Interviewer: The target is a Pseudomonas protein containing a Phage-Barnase-EndoU-ColicinE5/D-RelE like nuclease 2 domain: MSTDTLLPKISEVKGQPTWVDSNLPDLRTLARELRTHALEEVTAASSHEDAIEVTAQHLGFIDSAILSITVITPMGDVTILRSSIYHIVEKRLDARERYVRLALDTLTGPLEVWKVAFTDGTDRLAFIGAYESKRQMLVSVVFIEGQMLWNFMHTDAKSLNKHRHGELLYKRYTLFSEQRKRATCESSPQI

The starting minibinder has 63 residues: MSKDIIKRLEKLFRESAKGFEDRKLIFHLKDKDKDGNEIYKVLRFHLKKNKLTVEISEEKIDE

The predicted pose of the binder on its target:
């Protein structure tokens, strides 16, 4: 009965486990102690071209002698090239350069990291940043031909919850159920 | 020459350190040693809530 011999469109693989399936906390009501302090925004640039430069500058590309920035993340070290910044800001109308500090912080210190499978065989890492603010941070990382590309957006908790699906690779916190399960295992019969 | 660049990086991130919980960044800068050989200066930034700590080391580019 299945006749799907082609994958003409790229979409997320359906049925991937969600944060609900894993009994993770809802970001809308996330405990305050699990949130990170909100970082100051950068002043919005006057144009898309300036936005690329503002983003690069605040990542540390302040001189041509600076070859790379490497961010230490829970998923390993990630090296950022100036050329990847173009994809973040060029085609956006939302002045994303304002949130570059939050994006950098989320990449290196995320609440969670999810691996999301797509129908074209690619994986996308979703770094979840939860802050003491009305808005939260998503940093999306895609590996194409060995190159790391990334994008980020500043969004509300409800929208950010929708990105918490796929394979959970990392979380910064321990659930009460995990603590209870560990305690139960420690009290099991010993040999 | 690289000392000016390093000072500018430190200034950029020093005020921001108050906003970062506990974060580490590494920068590679192209420079030359006293003999004119090309080297990397490797800057390891440790950004913590109210403090920036910088560790600087050197790596040879062509060796």
């Amino acid at each position: 009965m299945s006749t799907d011999t082609l994958l003409p469109k790229i979409s997320e693989v359906k049925g991937q486990p969600t944060w609900v399936d894993s009994n993770l906390p809802d970001l809308r009501t996330l405990a305050r102690e699990l949130r990170t302090h909100a970082l100051e925004e950068v002043t919005a640039a006057s144009s898309h071209e300036d936005a690329i430069e503002v983003t690069a500058q605040h990542l540390g590309f302040i001189d041509s002698a600076i070859l790379s920035i490497t961010v230490i993340t829970p998923m390993g070290d990630v090296t950022i090239l100036r050329s990847s910044i173009y994809h973040i800001v060029e085609k956006r109308l939302d002045a994303r350069e304002r949130y570059v500090r939050l994006a950098l912080d989320t990449l290196t210190g995320p609440l969670e990291v999810w691996k999301v499978a797509f129908t074209d065989g690619t994986d996308r890492l979703a770094f979840i940043g939860a802050y003491e603010s009305k808005r939260q941070m998503l940093v999306s990382v895609v590996f194409i031909e060995g190159q790391m590309l990334w994008n980020f957006m500043h969004t509300d908790a409800k929208s950010l919850n929708k990105h918490r699906h796929g394979e959970l690779l990392y979380k910064r916190y321990t659930l009460f159920s995990e603590q209870r399960k560990r305690a139960t295992c420690e009290s099991s019969p010993q040999i | 020459m690289s000392k000016d660049i390093i000072k500018r990086l430190e200034k950029l991130f020093r005020e921001s350190a108050k906003g970062f919980e506990d974060r580490k960044l590494i920068f590679h800068l192209k420079d030359k040693d006293k003999d004119g050989n090309e080297i990397y200066k490797v800057l390891r930034f440790h950004l913590k809530k109210n403090k920036l700590t910088v560790e600087i080391s050197e790596e040879k580019i062509d060796e």

Where do they meet?

Designer: Binder residues 23 to 30 form a strand that pairs with target Ala65 to Ile72 through backbone hydrogen bonds. The binder's first helix covers target His58, Gly60, Ile62 and Ile66, while binder Phe20 and Arg23 reach target Asp105. All structures and effects on binding here are computed predictions, with no laboratory measurement behind them.

Interviewer: Call the best design so far the parent. What do the binder substitutions R8M, L9R, R23E and F27Y do?

Designer: They are predicted to diminish binding sharply, leaving no reliable placement. The original arginines form salt bridges with target Asp63 and Asp105. Removing both, while putting charge into binder Leu9's hydrophobic site, is a plausible cause.

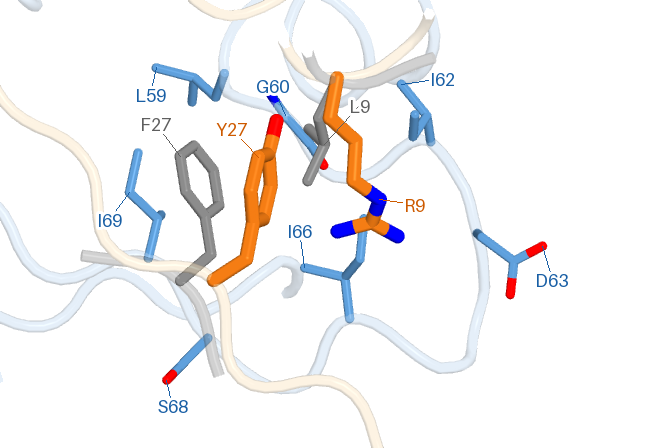
L9R and F27Y overlaid on the parent's pose near target Ile62, Ile66 and Ile69, with old side chains gray, new ones orange and target residues blue. In every panel, a dashed line is a polar contact in that particular model; the description keeps to bonds found in a majority of the models.

Interviewer: What about F20V, L25I, I26V and L29I?

Designer: Predicted binding is essentially unchanged, so the parent stays. Contacts with target Leu39, Val71, Ile72 and Leu104 thin out, while binder Ile29 adds target Ala65. Keeping hydrophobic character and backbone pairing may make this tolerable.

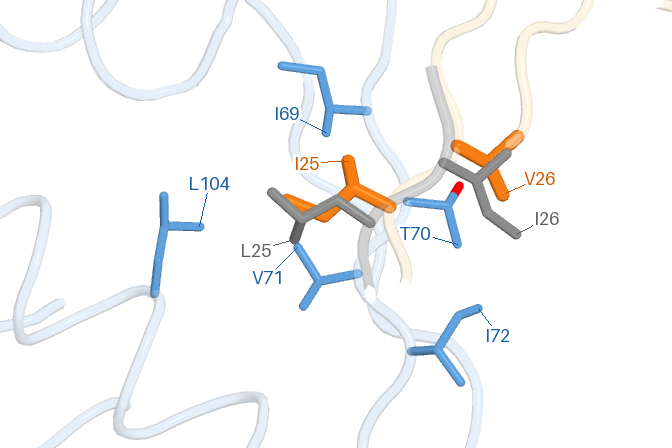
I26V and L25I beside target Ile69 to Ile72 and Leu104.

Interviewer: And F20K, R23H and L25D?

Designer: Expected affinity falls steeply, and the binder's position becomes uncertain. The parent's Leu25 rests against target Val71 and Leu104, where burying an aspartate is probably costly. The arginine bridging to target Asp105 also goes.

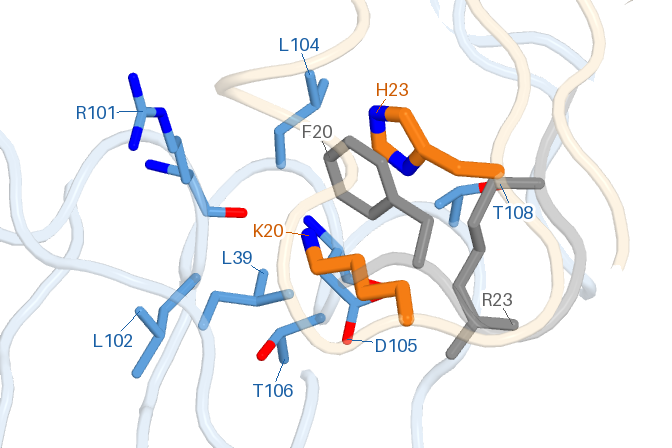
R23H and F20K overlaid on the parent's pose near target Leu39, Asp105 and Thr108.

Interviewer: How do I5A, K24G and K30H fare?

Designer: They are expected to reduce affinity. Binder His30 preserves the lysine's contacts, but Ala5 loses target Ile66, and binder Gly24 loses the backbone bond to target Ile72. Glycine's flexibility may fray the strand.

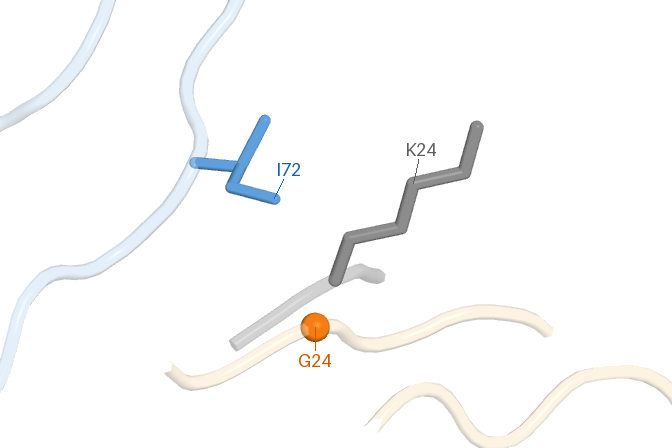
K24G beside target Ile72.

Interviewer: What follows from L9F, L25F and H28V?

Designer: A large predicted loss of binding, with no dependable pose. Both parent leucines sit against hydrophobic target residues, including Ile62 and Val71. Aromatic rings may be too bulky there, though neither substitution is isolated.

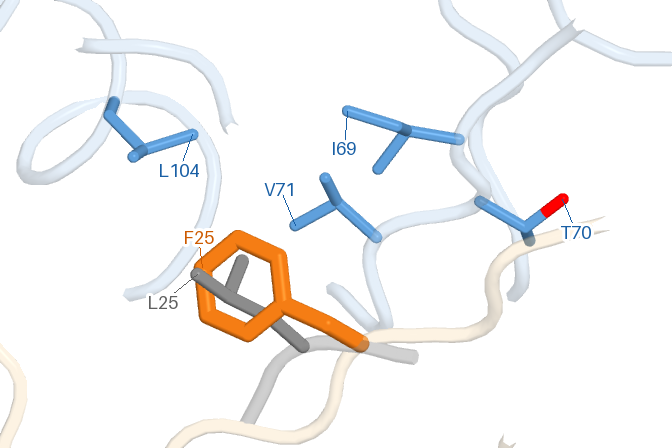
L25F near target Ile69, Val71 and Leu104.

Interviewer: And R23D, H28S and Y40L?

Designer: This design is predicted to diminish binding greatly. Binder Ser28 keeps the backbone pairing, but Leu40 scarcely reaches target Leu67, which the tyrosine covers. Binder Asp23 gives up the salt bridge to target Asp105 and may repel it.

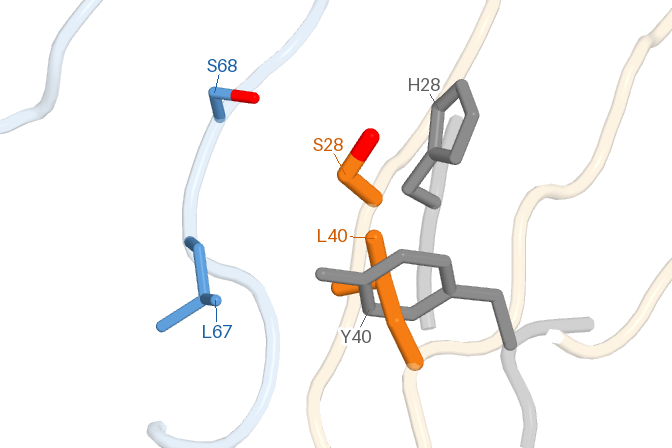
H28S and Y40L beside target Leu67 and Ser68.

Interviewer: What about I5P, L12I, I26K and L29F?

Designer: They are expected to reduce affinity severely, and no trustworthy complex emerges. Proline may disturb the helix, and lysine replaces a hydrophobic partner of target Ile72, but both explanations are tentative.

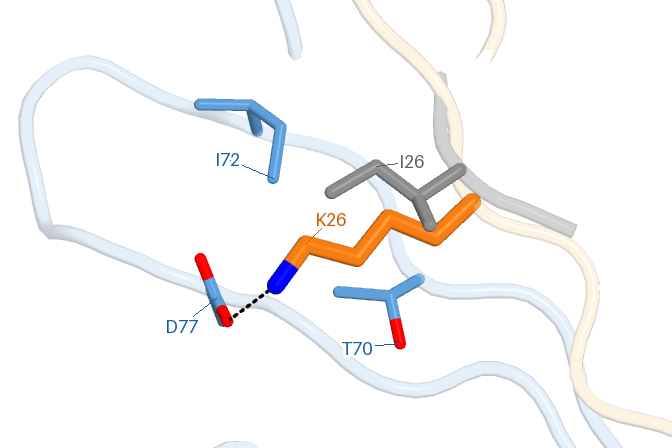
I26K near target Thr70, Ile72 and Asp77.

Interviewer: How do S2L, E21P and K51G fare?

Designer: They are predicted to boost binding, and this design becomes the parent. None of the new residues touches the target consistently, and the old Glu21 only grazes target His37. Elsewhere, binder Ser16 gains contact with target Arg101, while binder Arg8 loses its salt bridge. The contacts offer no clear explanation, though proline might stiffen the loop before the pairing strand.

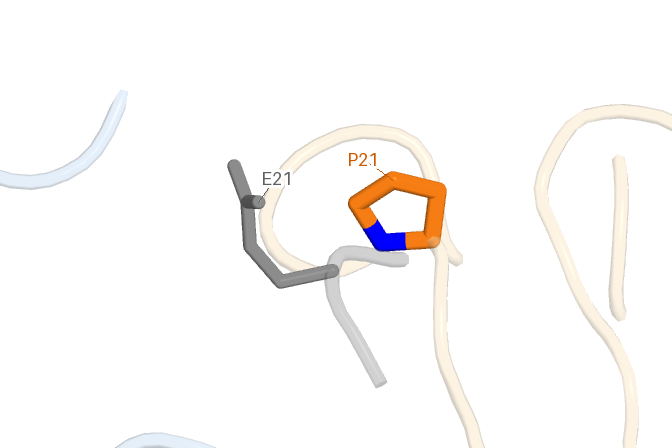
E21P, with the old binder overlaid on the new pose and no target residue close enough to draw.

Interviewer: And F20R, K24R, F27Y and H28K?

Designer: These are expected to enhance affinity, and all carry forward into the new parent. Where binder Phe20 simply lies against target Asp105, the arginine forms a salt bridge and also hydrogen bonds to the backbone of target His37. The three strand substitutions retain their contacts. Binder Glu15 gains a salt bridge to target Arg101, and binder Arg23 a hydrogen bond to target Thr108. This polar network plausibly helps, but the credit belongs to the set.

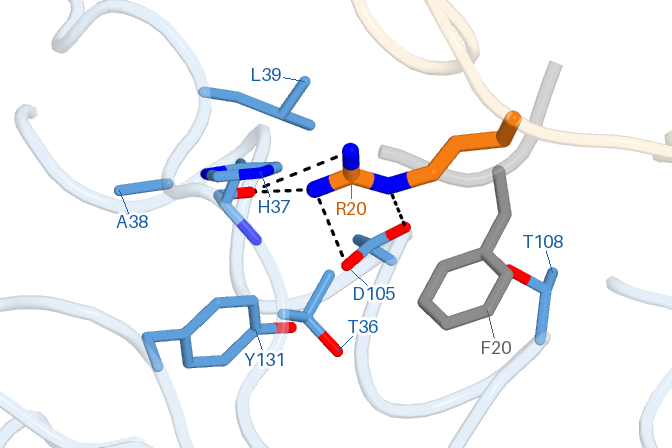
F20R among target His37, Leu39, Asp105 and Thr108.

Interviewer: What do L9V, L12M, R20G and K30R do?

Designer: They diminish predicted binding. Binder Met12 and Arg30 maintain their predecessors' contacts, but Gly20 loses all the arginine's partners, and the shorter Val9 withdraws from target Gly60 and Ile66. Either loss could matter.

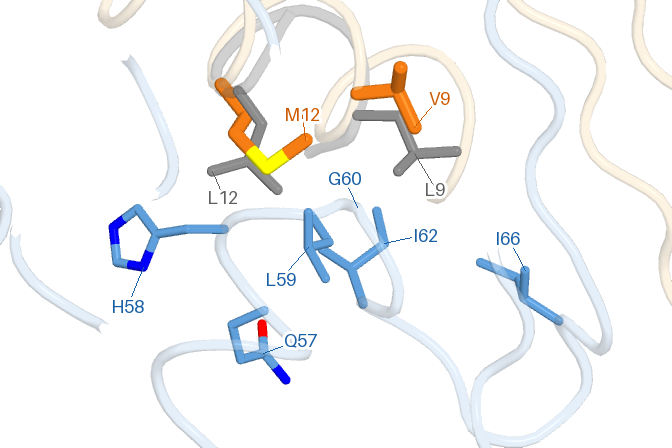
L12M and L9V near target His58, Gly60, Ile62 and Ile66.

Interviewer: What about R8S, R20F, R24M and Y27H?

Designer: Expected affinity drops a long way. Binder Met24 and His27 stay engaged, but Ser8 and Phe20 lose the hydrogen bonds to the backbone of target Ile62 and His37, plus a salt bridge to target Asp105. Arginine's reach and polar tip seem useful at binder positions 8 and 20.

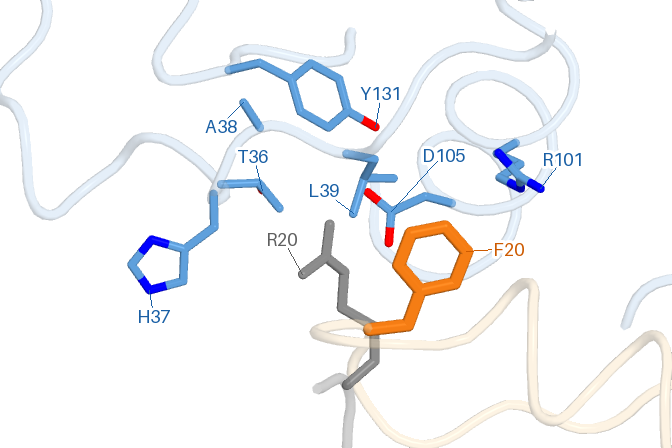
R20F near target His37, Leu39 and Asp105.

Interviewer: And S16L, L25I and K30A?

Designer: The combination is expected to reduce affinity. Binder Leu16 settles against target Leu104 and Asp105, a surface the serine only skims, while binder Ile25 loses target Val71. Binder Ala30 keeps the lysine's contacts.

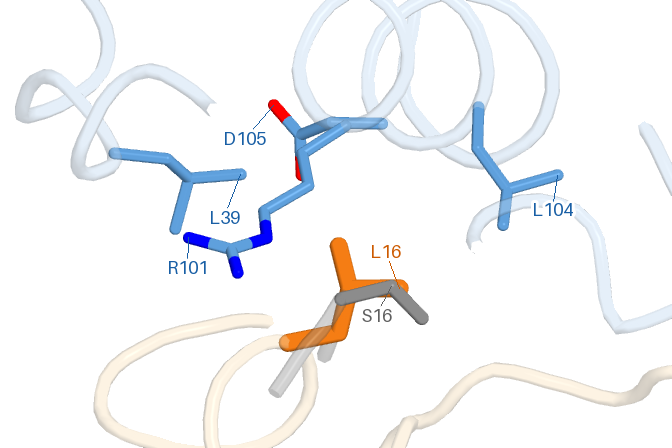
S16L among target Leu39, Arg101, Leu104 and Asp105.

Interviewer: What happens with R23Y, R24K, I26T and K28F?

Designer: They are predicted to diminish binding by a wide margin. Binder Tyr23 still lies against target Thr108, but loses the arginine's hydrogen bond to it and the salt bridge to target Asp105. Binder Lys24 loses the backbone bond to target Ile72, and the smaller, more polar binder Thr26 no longer covers that residue. Binder Phe28 keeps its pairing, so the trouble probably lies toward the start of the strand.

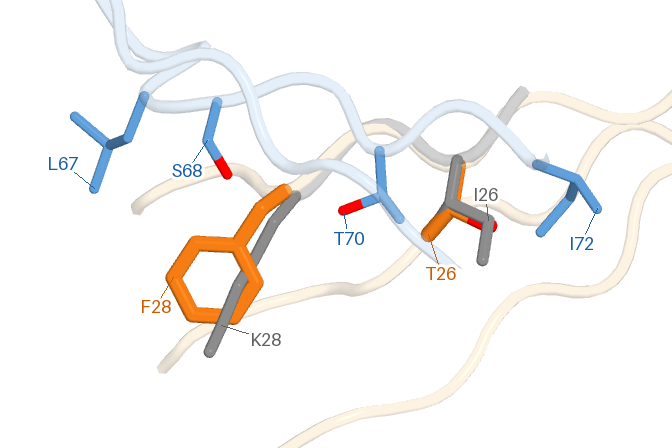
K28F and I26T beside target Leu67, Ser68, Thr70 and Ile72.

Interviewer: What if S16L and L25I come with E59Q?

Designer: That is expected to reduce affinity. The contacts shift just as they do alongside K30A, and binder position 59 stays off the interface, pointing to the shared pair. Since L25I appears earlier in a neutral design, crowding by binder Leu16 is plausible, although that design has a different parent.

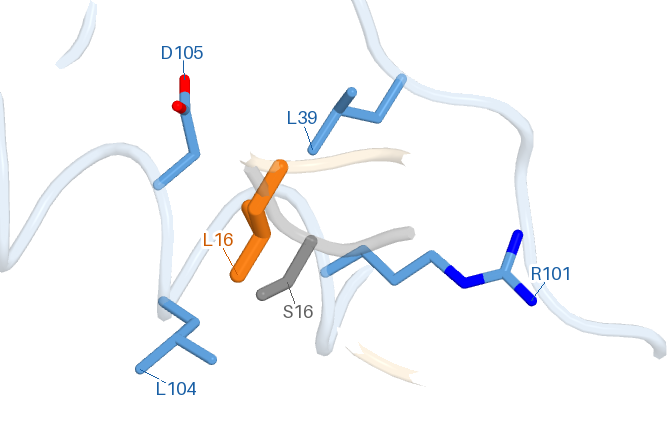
S16L near target Leu39, Arg101, Leu104 and Asp105.

Interviewer: How about I5Y, R23T, I26M and K28Q?

Designer: Together they are predicted to diminish binding heavily. Binder Tyr5 adds a hydrogen bond to target Asp63, and binder Met26 and Gln28 preserve the backbone pairing. But binder Thr23, short and uncharged, loses the salt bridge to target Asp105. The bonds from binder Glu15 to target Arg101 and from binder Arg20 to target His37 also disappear, so damage to the polar network is a likely cause.

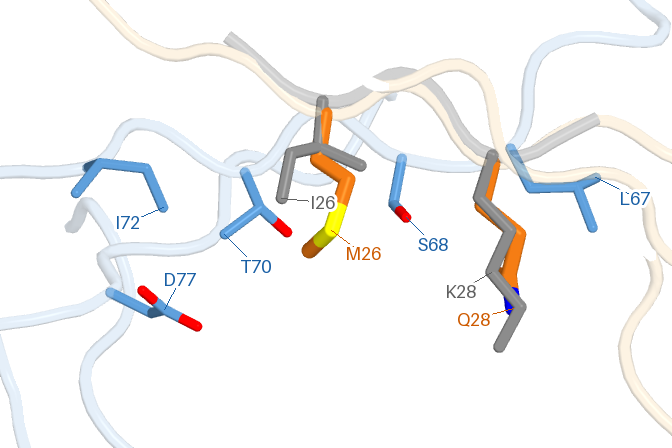
K28Q and I26M beside target Leu67, Ser68, Thr70 and Ile72.

Interviewer: And L29V, V42I and E59Q?

Designer: Expected affinity holds about level, and the parent stays. Binder Val29 touches target Ala65 where the leucine touches target Ile66, and binder Ile5 picks up the abandoned contact, which may compensate. Binder positions 42 and 59 make no lasting contact before or after.

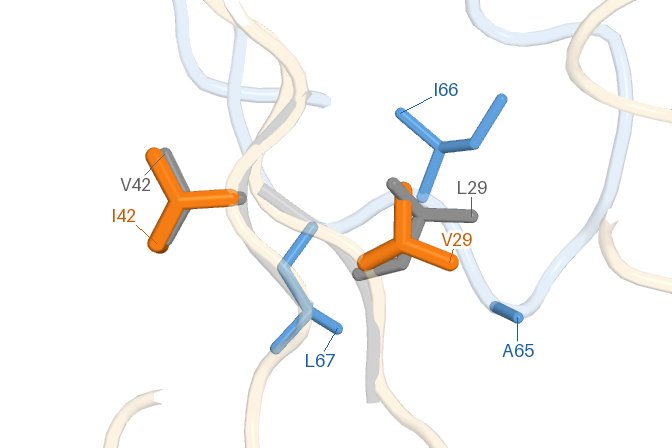
L29V and V42I with target Ala65, Ile66 and Leu67.

Interviewer: What do L12T, E15D and L29Y do?

Designer: They leave predicted binding much the same and are not carried forward. Binder Thr12 still meets target His58, and binder Asp15 keeps the salt bridge to target Arg101, suggesting that charge matters more than length there. Binder Tyr29 trades target Ile66 for Ala65, and binder Arg24 loses its backbone bond, with no evident net cost.

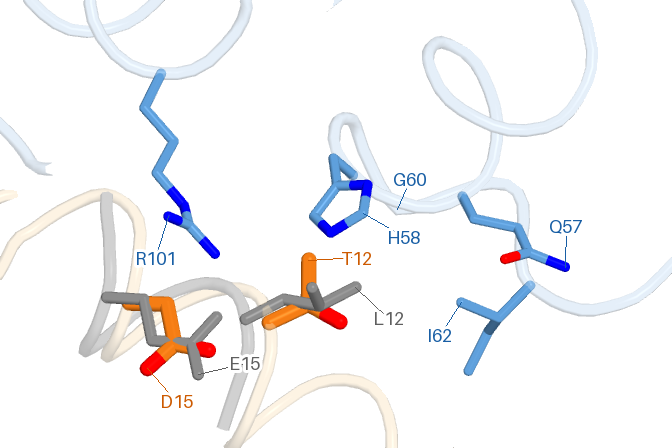
L12T and E15D near target His58 and Arg101.

Interviewer: Which design is best overall?

Designer: The one carrying S2L, F20R, E21P, K24R, F27Y, H28K and K51G. These are predicted to boost binding greatly over the start, and the interface is modelled with confidence. Its sequence is: MLKDIIKRLEKLFRESAKGRPDRRLIYKLKDKDKDGNEIYKVLRFHLKKNGLTVEISEEKIDE

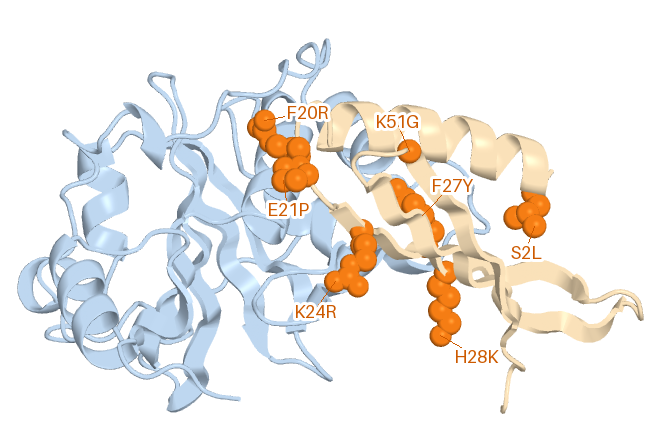
The whole final complex, with the target pale blue, the binder pale orange and side chains that differ from the start as orange spheres.

Interviewer: What does this target want from a binder?

Designer: The predictions favor a strand paired along target Ala65 to Ile72, supported by medium-sized hydrophobic side chains: binder Leu9 against target Ile62 and Ile66, binder Leu25 against target Val71, and binder Ile26 against target Ile72. They also favor arginines at binder positions 20 and 23 facing target Asp105, another at position 8 reaching the backbone of target Ile62, and an acidic side chain at binder position 15 facing target Arg101. Binder positions 12 and 29 appear to accept some variety.

Because the substitutions come in groups, each preference is an inference. The most consistent warning concerns binder Arg23, since every design replacing it has much weaker predicted binding. The predictions also argue against charged or aromatic residues at binder positions 9 and 25, glycine at 20 or 24, and leucine at 16 combined with isoleucine at 25.